Scientist: The target is an archaeal DUF59 domain-containing protein: MSRKKRDYAARNLARILKERTDPHGYPMNDEGIVRRLTISDEGDVKMWLKPKMAHCPCCLHDMLLLKEEIGSQRGVSSVKFKIVDIPGSEEWDAALS

The starting nanobody, numbered sequentially along its chain, is: QVQLQESGGGLVQAGGSLRLSCAASGNILDNARYGWYRQAPGKEREFVAGIIEFFGLRYADSVKGRFTISRDNAKNTVYLQMNSLKPEDTAVYYCAVEQRGEDYDAPPTYYWGQGTQVTVSS

This is the structural model for those sequences.
Amino acid sequence: MSRKKRDYAARNLARILKERTDPHGYPMNDEGIVRRLTISDEGDVKMWLKPKMAHCPCCLHDMLLLKEEIGSQRGVSSVKFKIVDIPGSEEWDAALS
Amino acid sequence: QVQLQESGGGLVQAGGSLRLSCAASGNILDNARYGWYRQAPGKEREFVAGIIEFFGLRYADSVKGRFTISRDNAKNTVYLQMNSLKPEDTAVYYCAVEQRGEDYDAPPTYYWGQGTQVTVSS
């Protein structure tokens, strides 16, 4: 698949993350929440996310909205989130799958 | 493997400018992070500037406003434009690439160039 698909996805993800904050006002683009991000040439997006709070239903809901928004972008074929660096990450992963 | 070659160093008077280049080659992952570091004689290597895809540019406080990092993706080349140079900027400047694989818990791999000397005379 062409590098152009990945390039569209990358531009869209950069735009979405640049001005986005979590429900508590923390920026998404300063590496505090989005810990790692990869995009394949086929447009498969994987993001490793650290919620600022381990028990935050509004944060979980916001991540579901983010996942849907990313999935609708040109160049994006799939979106997978992995929750990292908090206790109870498996419950978050299940809810976001 | 990733190979890095710096160029553009030299001798310049205080207040002058230099532009460093770093040509990167090899198996470079799309999520690679590019950076410039420097090491003055008798001192530890310190961070100067970096590019983090999706997250923007980073600068050490000592160079903010004077140095600009940029990347030409088509050429896999990273640049450091150094303006308003001071004698304390004298150092060997290193290009670095950090790569991370699919295993989140595995440590990153770092690749370094051999460095280019920058000397700023008063």

How does it sit?

Colleague: All structures and binding outcomes here are computed, not measured. In CDR1, D30 and R33 form salt bridges with target R6 and E31. In CDR2, E53 also pairs with R6, F54 nestles between a target helix and strand, and F55 lies against a loop. CDR3 runs along the strand carrying target R36.

Scientist: Do E102I and D103N, in CDR3, tighten or loosen the modelled complex?

Colleague: They loosen it greatly, leaving no reliable pose. E102 pairs with target K46, which isoleucine cannot do, while D103 only grazes target R36. Removing two negative charges beside this basic patch may be the problem.

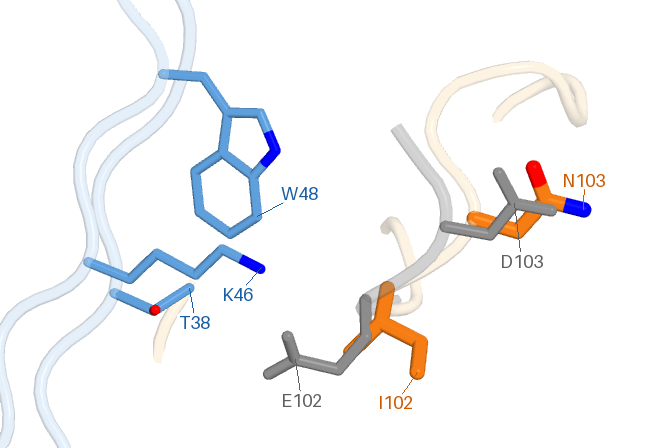
E102I and D103N overlaid on the earlier pose near target T38, K46 and W48, with old side chains gray, new ones orange and target residues blue. Dashes in these pictures mark polar contacts in a single prediction; only those that persist from model to model count as bonds in the text.

Scientist: Do D30E and F55Y favour binding or disfavour it?

Colleague: They strongly disfavour it in the prediction. Binder D30 bridges to target R3 and R6, and F55 rests on target N29, E31 and V34. Both changes are conservative, and without a dependable pose the failure is unexplained.

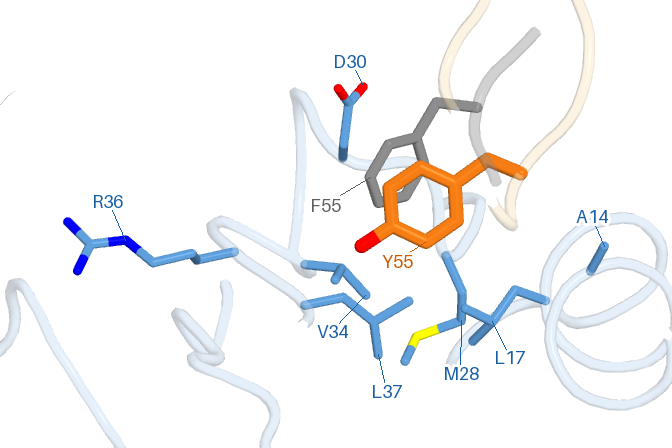
F55Y near target V34, R36 and L37.

Scientist: Do I52L and E102H reduce affinity?

Colleague: Yes, predicted affinity falls sharply, and the placement becomes uncertain. I52, in CDR2, hardly reaches target E31. Histidine cannot replace E102's salt bridge to target K46, though either change could be responsible.

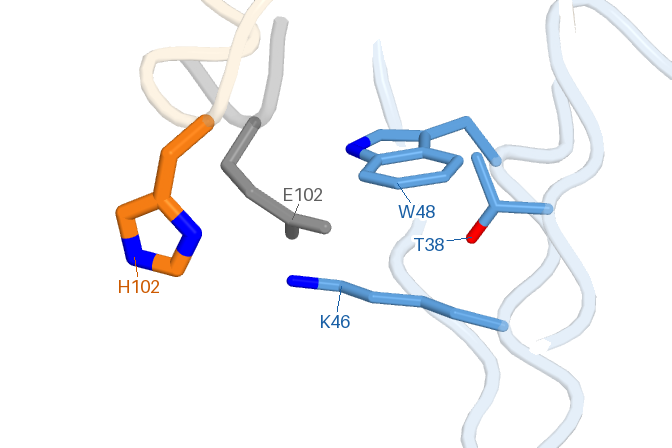
E102H overlaid on the earlier pose near target T38, K46 and W48.

Scientist: I'm worried R33I and F54W might wreck binding. Should I be?

Colleague: Yes, binding is predicted to worsen drastically, with no credible pose. Isoleucine gives up R33's pairing with target E31, and tryptophan may overfill F54's hydrophobic site among target A10, L13, A14, L37 and I39.

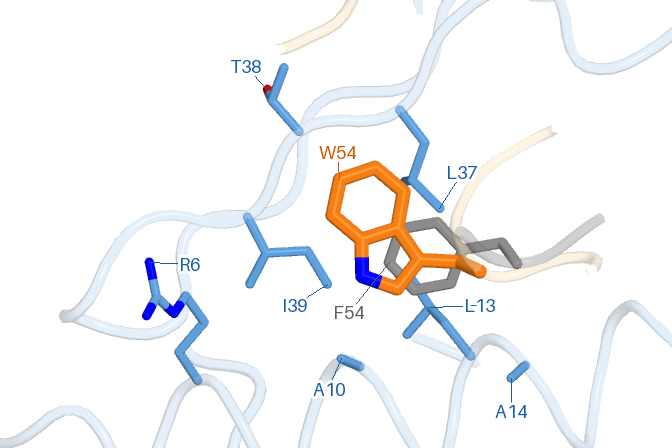
F54W near target A10, L13, A14, L37 and I39.

Scientist: Does the nanobody bind better with R100E and E102D?

Colleague: No, far worse in the model, which cannot place it reliably. R100 lies against target R36 despite their like charges, so glutamate looks attractive on paper. It may sacrifice useful packing, though, and the shorter D102 may not reach target K46.

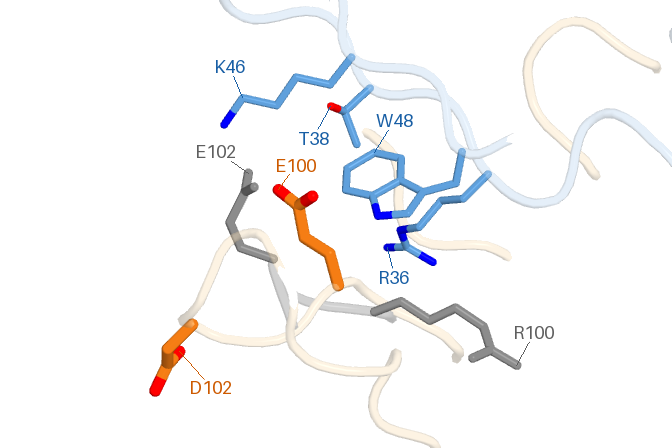
R100E and E102D near target R36, K46 and W48.

Scientist: Do R33E and Y104K tighten or loosen the complex?

Colleague: They loosen the computed complex severely, and no clear pose emerges. E33 would face target E31 with the same charge. Y104 covers target R35, R36, W48, V84 and D85, and lysine would swap that ring for a positive charge beside two arginines.

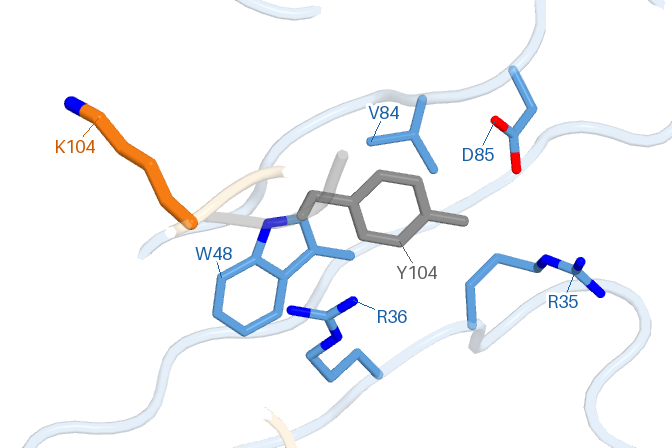
Y104K overlaid on the earlier pose near target R35, R36, W48, V84 and D85.

Scientist: Do I52R and Q99E favour binding?

Colleague: They favour it in the prediction, so both carry forward as the baseline. Where isoleucine only brushed target E31, R52 packs against it, forms a salt bridge and hydrogen-bonds to the backbone of target R35. Position 99 makes no lasting contact either way, so arginine is the likelier contributor. Binder N31 loses its packing on target T38.

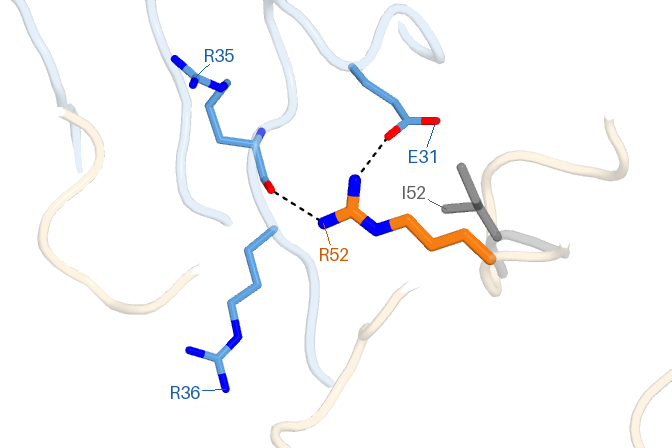
I52R near target E31, R35 and R36.

Scientist: Do D30S and F54D reduce affinity?

Colleague: Yes, predicted affinity plunges, with no trustworthy pose. Binder D30 has no lasting contact in this baseline, but F54 sits on target A10, L37 and I39. Burying a charge there is probably costly.

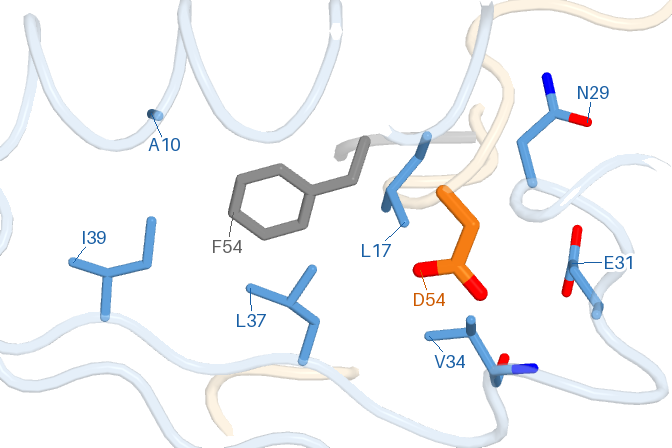
F54D overlaid on the earlier pose near target A10, L37 and I39.

Scientist: Should I worry about E53D and D105R?

Colleague: Yes, binding is expected to suffer badly, and the pose becomes doubtful. Aspartate may be too short for E53's salt bridge to target R6. D105 has no stable contact, but arginine there adds positive charge to a loop facing basic residues.

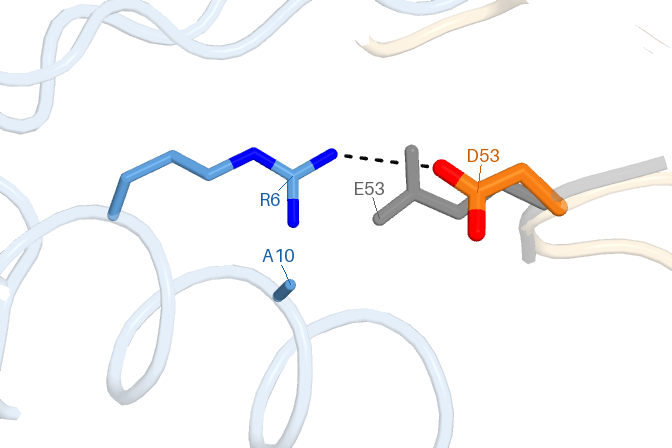
E53D near target R6 and A10.

Scientist: Is binding better with D30Q and F54L?

Colleague: No, it is predicted to be worse. Q30 gains packing and a hydrogen bond with target R6. L54 keeps target A10 and L37 and reaches A14, but loses I39, so leucine may fill the site less well.

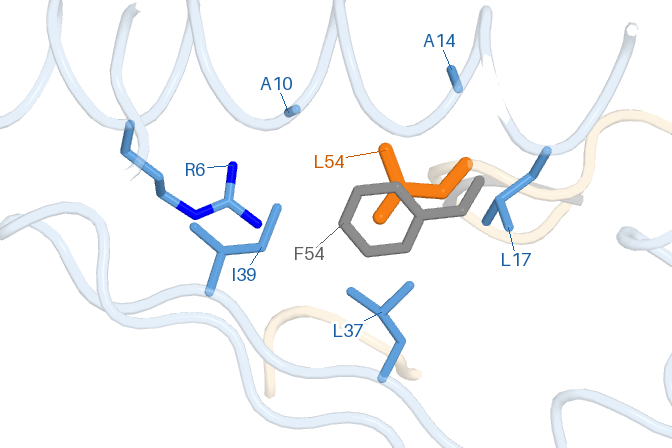
F54L near target A10, A14, L37 and I39.

Scientist: Do F55Y and Y104L tighten or loosen things?

Colleague: They loosen the modelled complex. Y55 leaves target N29 and E31 for R36 and L37, hydrogen-bonding to the L37 backbone. L104 keeps only target R36 from tyrosine's broad footprint, and R52 loses its salt bridge. Binder L57 gains backbone bonds to target N29 and E31, and F54 reaches target L17, apparently without compensating.

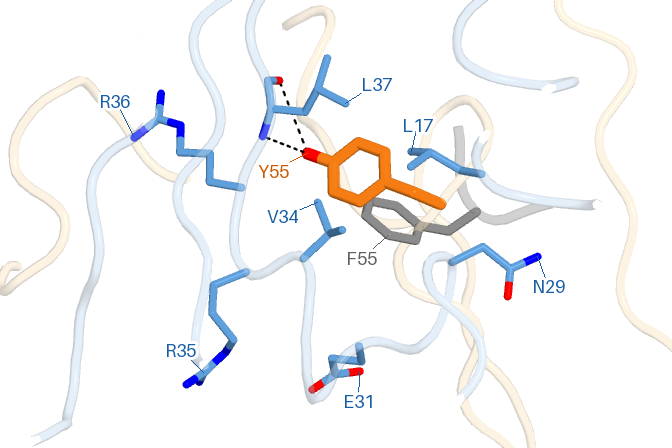
F55Y near target N29, E31, V34, R36 and L37.

Scientist: Do F54L and Y104F favour or disfavour binding?

Colleague: They heavily disfavour it in the model, leaving no convincing pose. Leucine shrinks the side chain against target L37 and I39, and phenylalanine removes a hydroxyl near target D85. Yet leucine at either position allowed a pose earlier, so the severity is unexplained.

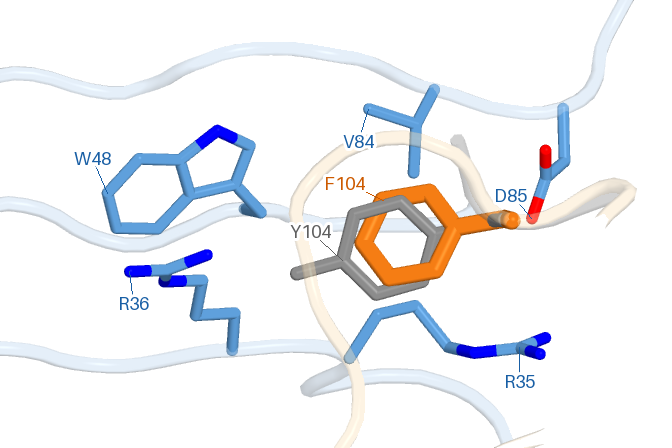
Y104F near target R35, R36, W48, V84 and D85.

Scientist: Do R52L and F54H reduce affinity?

Colleague: Yes, predicted affinity drops steeply, and the nanobody has no settled position. Leucine cannot make R52's bonds to target E31 and R35, while histidine brings polarity into F54's hydrophobic site.

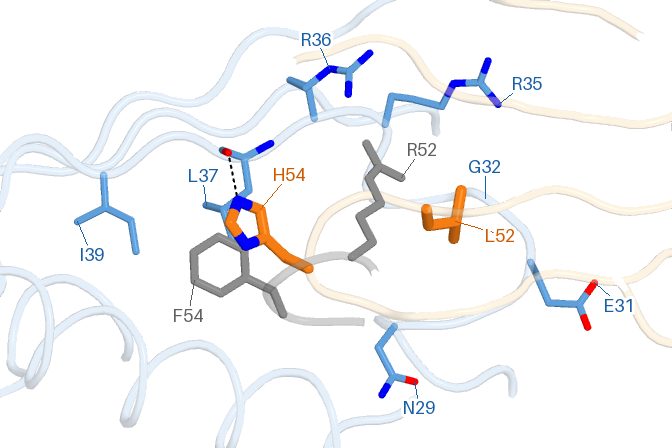
F54H and R52L near target E31, R35, L37 and I39.

Scientist: Might E53S and R58P wreck binding?

Colleague: Yes, it is predicted to be much weaker, with no reliable placement. Serine forfeits the salt bridge to target R6. R58 only skims target E31, but proline could distort the binder's backbone.

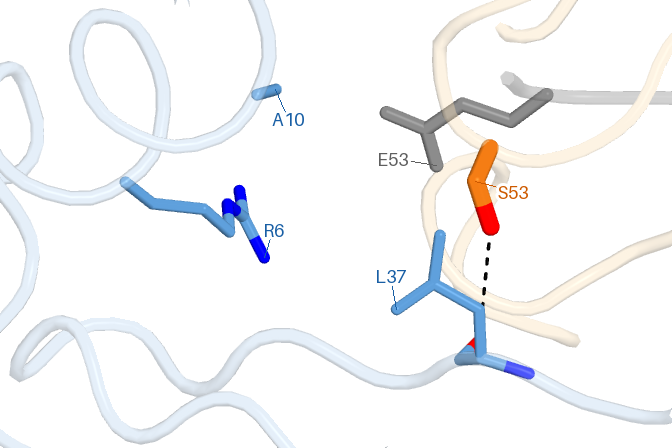
E53S near target R6, A10 and L37.

Scientist: Does it bind better with E53I and Y104F?

Colleague: No, far worse in the prediction, again without a firm pose. Isoleucine cannot pair with target R6, and F104 lacks the hydroxyl near target D85. Every replacement of E53 fares badly, though always alongside another change.

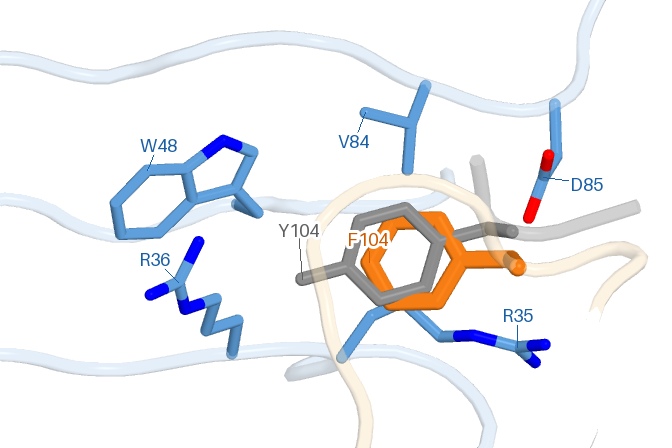
Y104F near target R35, R36, W48, V84 and D85.

Scientist: Do L29R and F55M tighten or loosen the complex?

Colleague: They loosen it in the model. Position 29, in CDR1, stays off the target, M55 keeps phenylalanine's partners, target N29, E31 and V34, and R52 gains a bond to the target's V34 backbone. The contacts don't explain the decline.

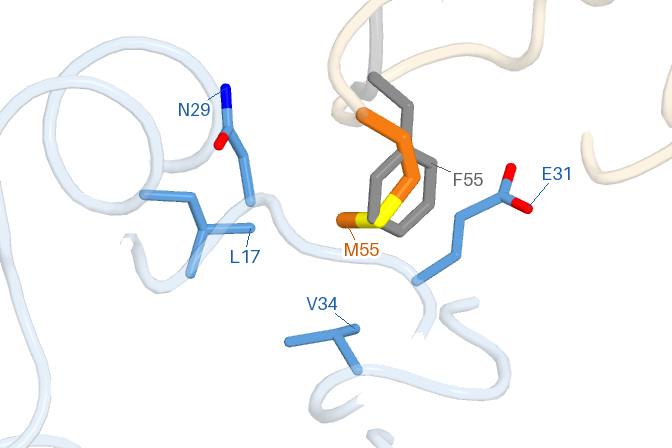
F55M near target N29, E31 and V34.

Scientist: Do N31W and R58N favour binding?

Colleague: They are predicted to disfavour it. W31 trades asparagine's hydrogen bond to the target's L37 backbone for packing on R6, T38 and I39, and N58 loses a faint touch on target E31. CDR3 gains contacts with target W48 and R36, but binder D30 approaches the like-charged target D7. That repulsion and the lost bond may outweigh the gains.

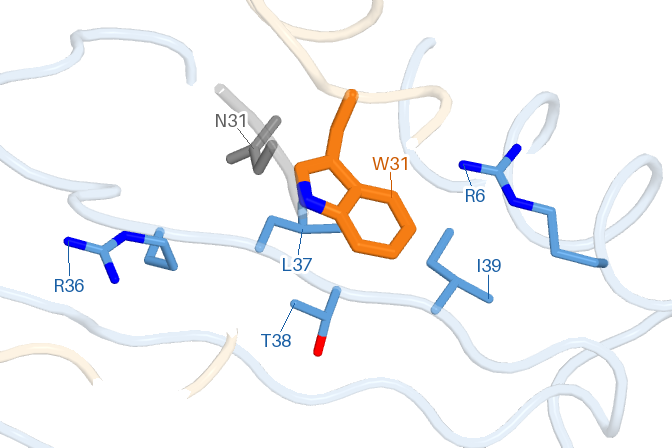
N31W near target R6, L37, T38 and I39.

Scientist: Do L29F and G56K reduce affinity?

Colleague: No, predicted affinity rises greatly, and both are kept. Glycine 56 had no lasting contact, whereas K56 packs on target N29 and D30 and forms a backbone-to-backbone hydrogen bond with N29. This probably secures CDR2 against the target loop. Position 29 stays off the target, though an indirect contribution from phenylalanine is possible.

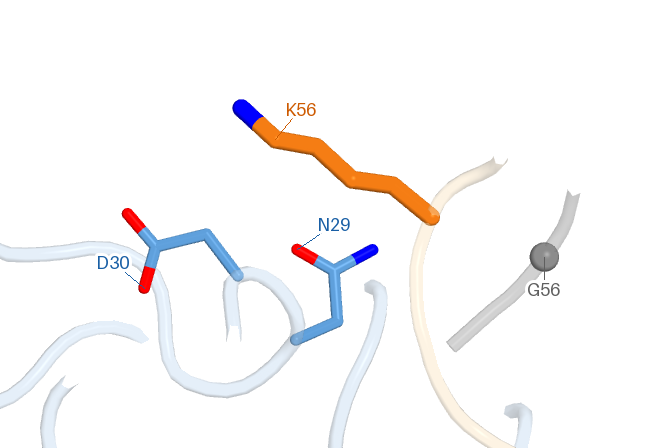
G56K near target N29 and D30.

Scientist: Which design is best overall?

Colleague: The one carrying L29F, I52R, G56K and Q99E, with a confidently modelled interface and far better predicted binding than the start: QVQLQESGGGLVQAGGSLRLSCAASGNIFDNARYGWYRQAPGKEREFVAGIREFFKLRYADSVKGRFTISRDNAKNTVYLQMNSLKPEDTAVYYCAVEERGEDYDAPPTYYWGQGTQVTVSS

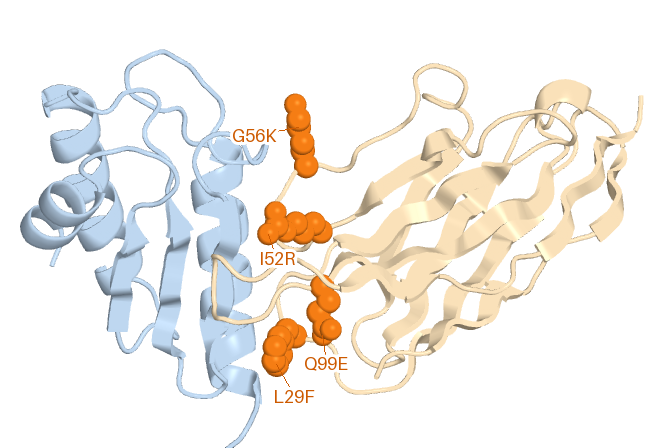
The final complex, with the target pale blue, the binder pale orange and side chains that differ from the start as orange spheres.

Scientist: So what does this target want?

Colleague: The predictions favour phenylalanine at binder position 54 for the hydrophobic site around target A10, L37 and I39, phenylalanine at 55 against the target loop, and tyrosine at 104 across target R35, R36, W48, V84 and D85. Around these, they favour arginines at 33 and 52 for target E31, and acidic D30 and E53 for target R6. Binder N31, K56 and G101 add hydrogen bonds involving the target's backbone.

They argue against polar or resized side chains at 54, replacing Y104, and breaking those salt bridges, even through conservative swaps. Since the changes come in pairs, each single-position preference remains an inference.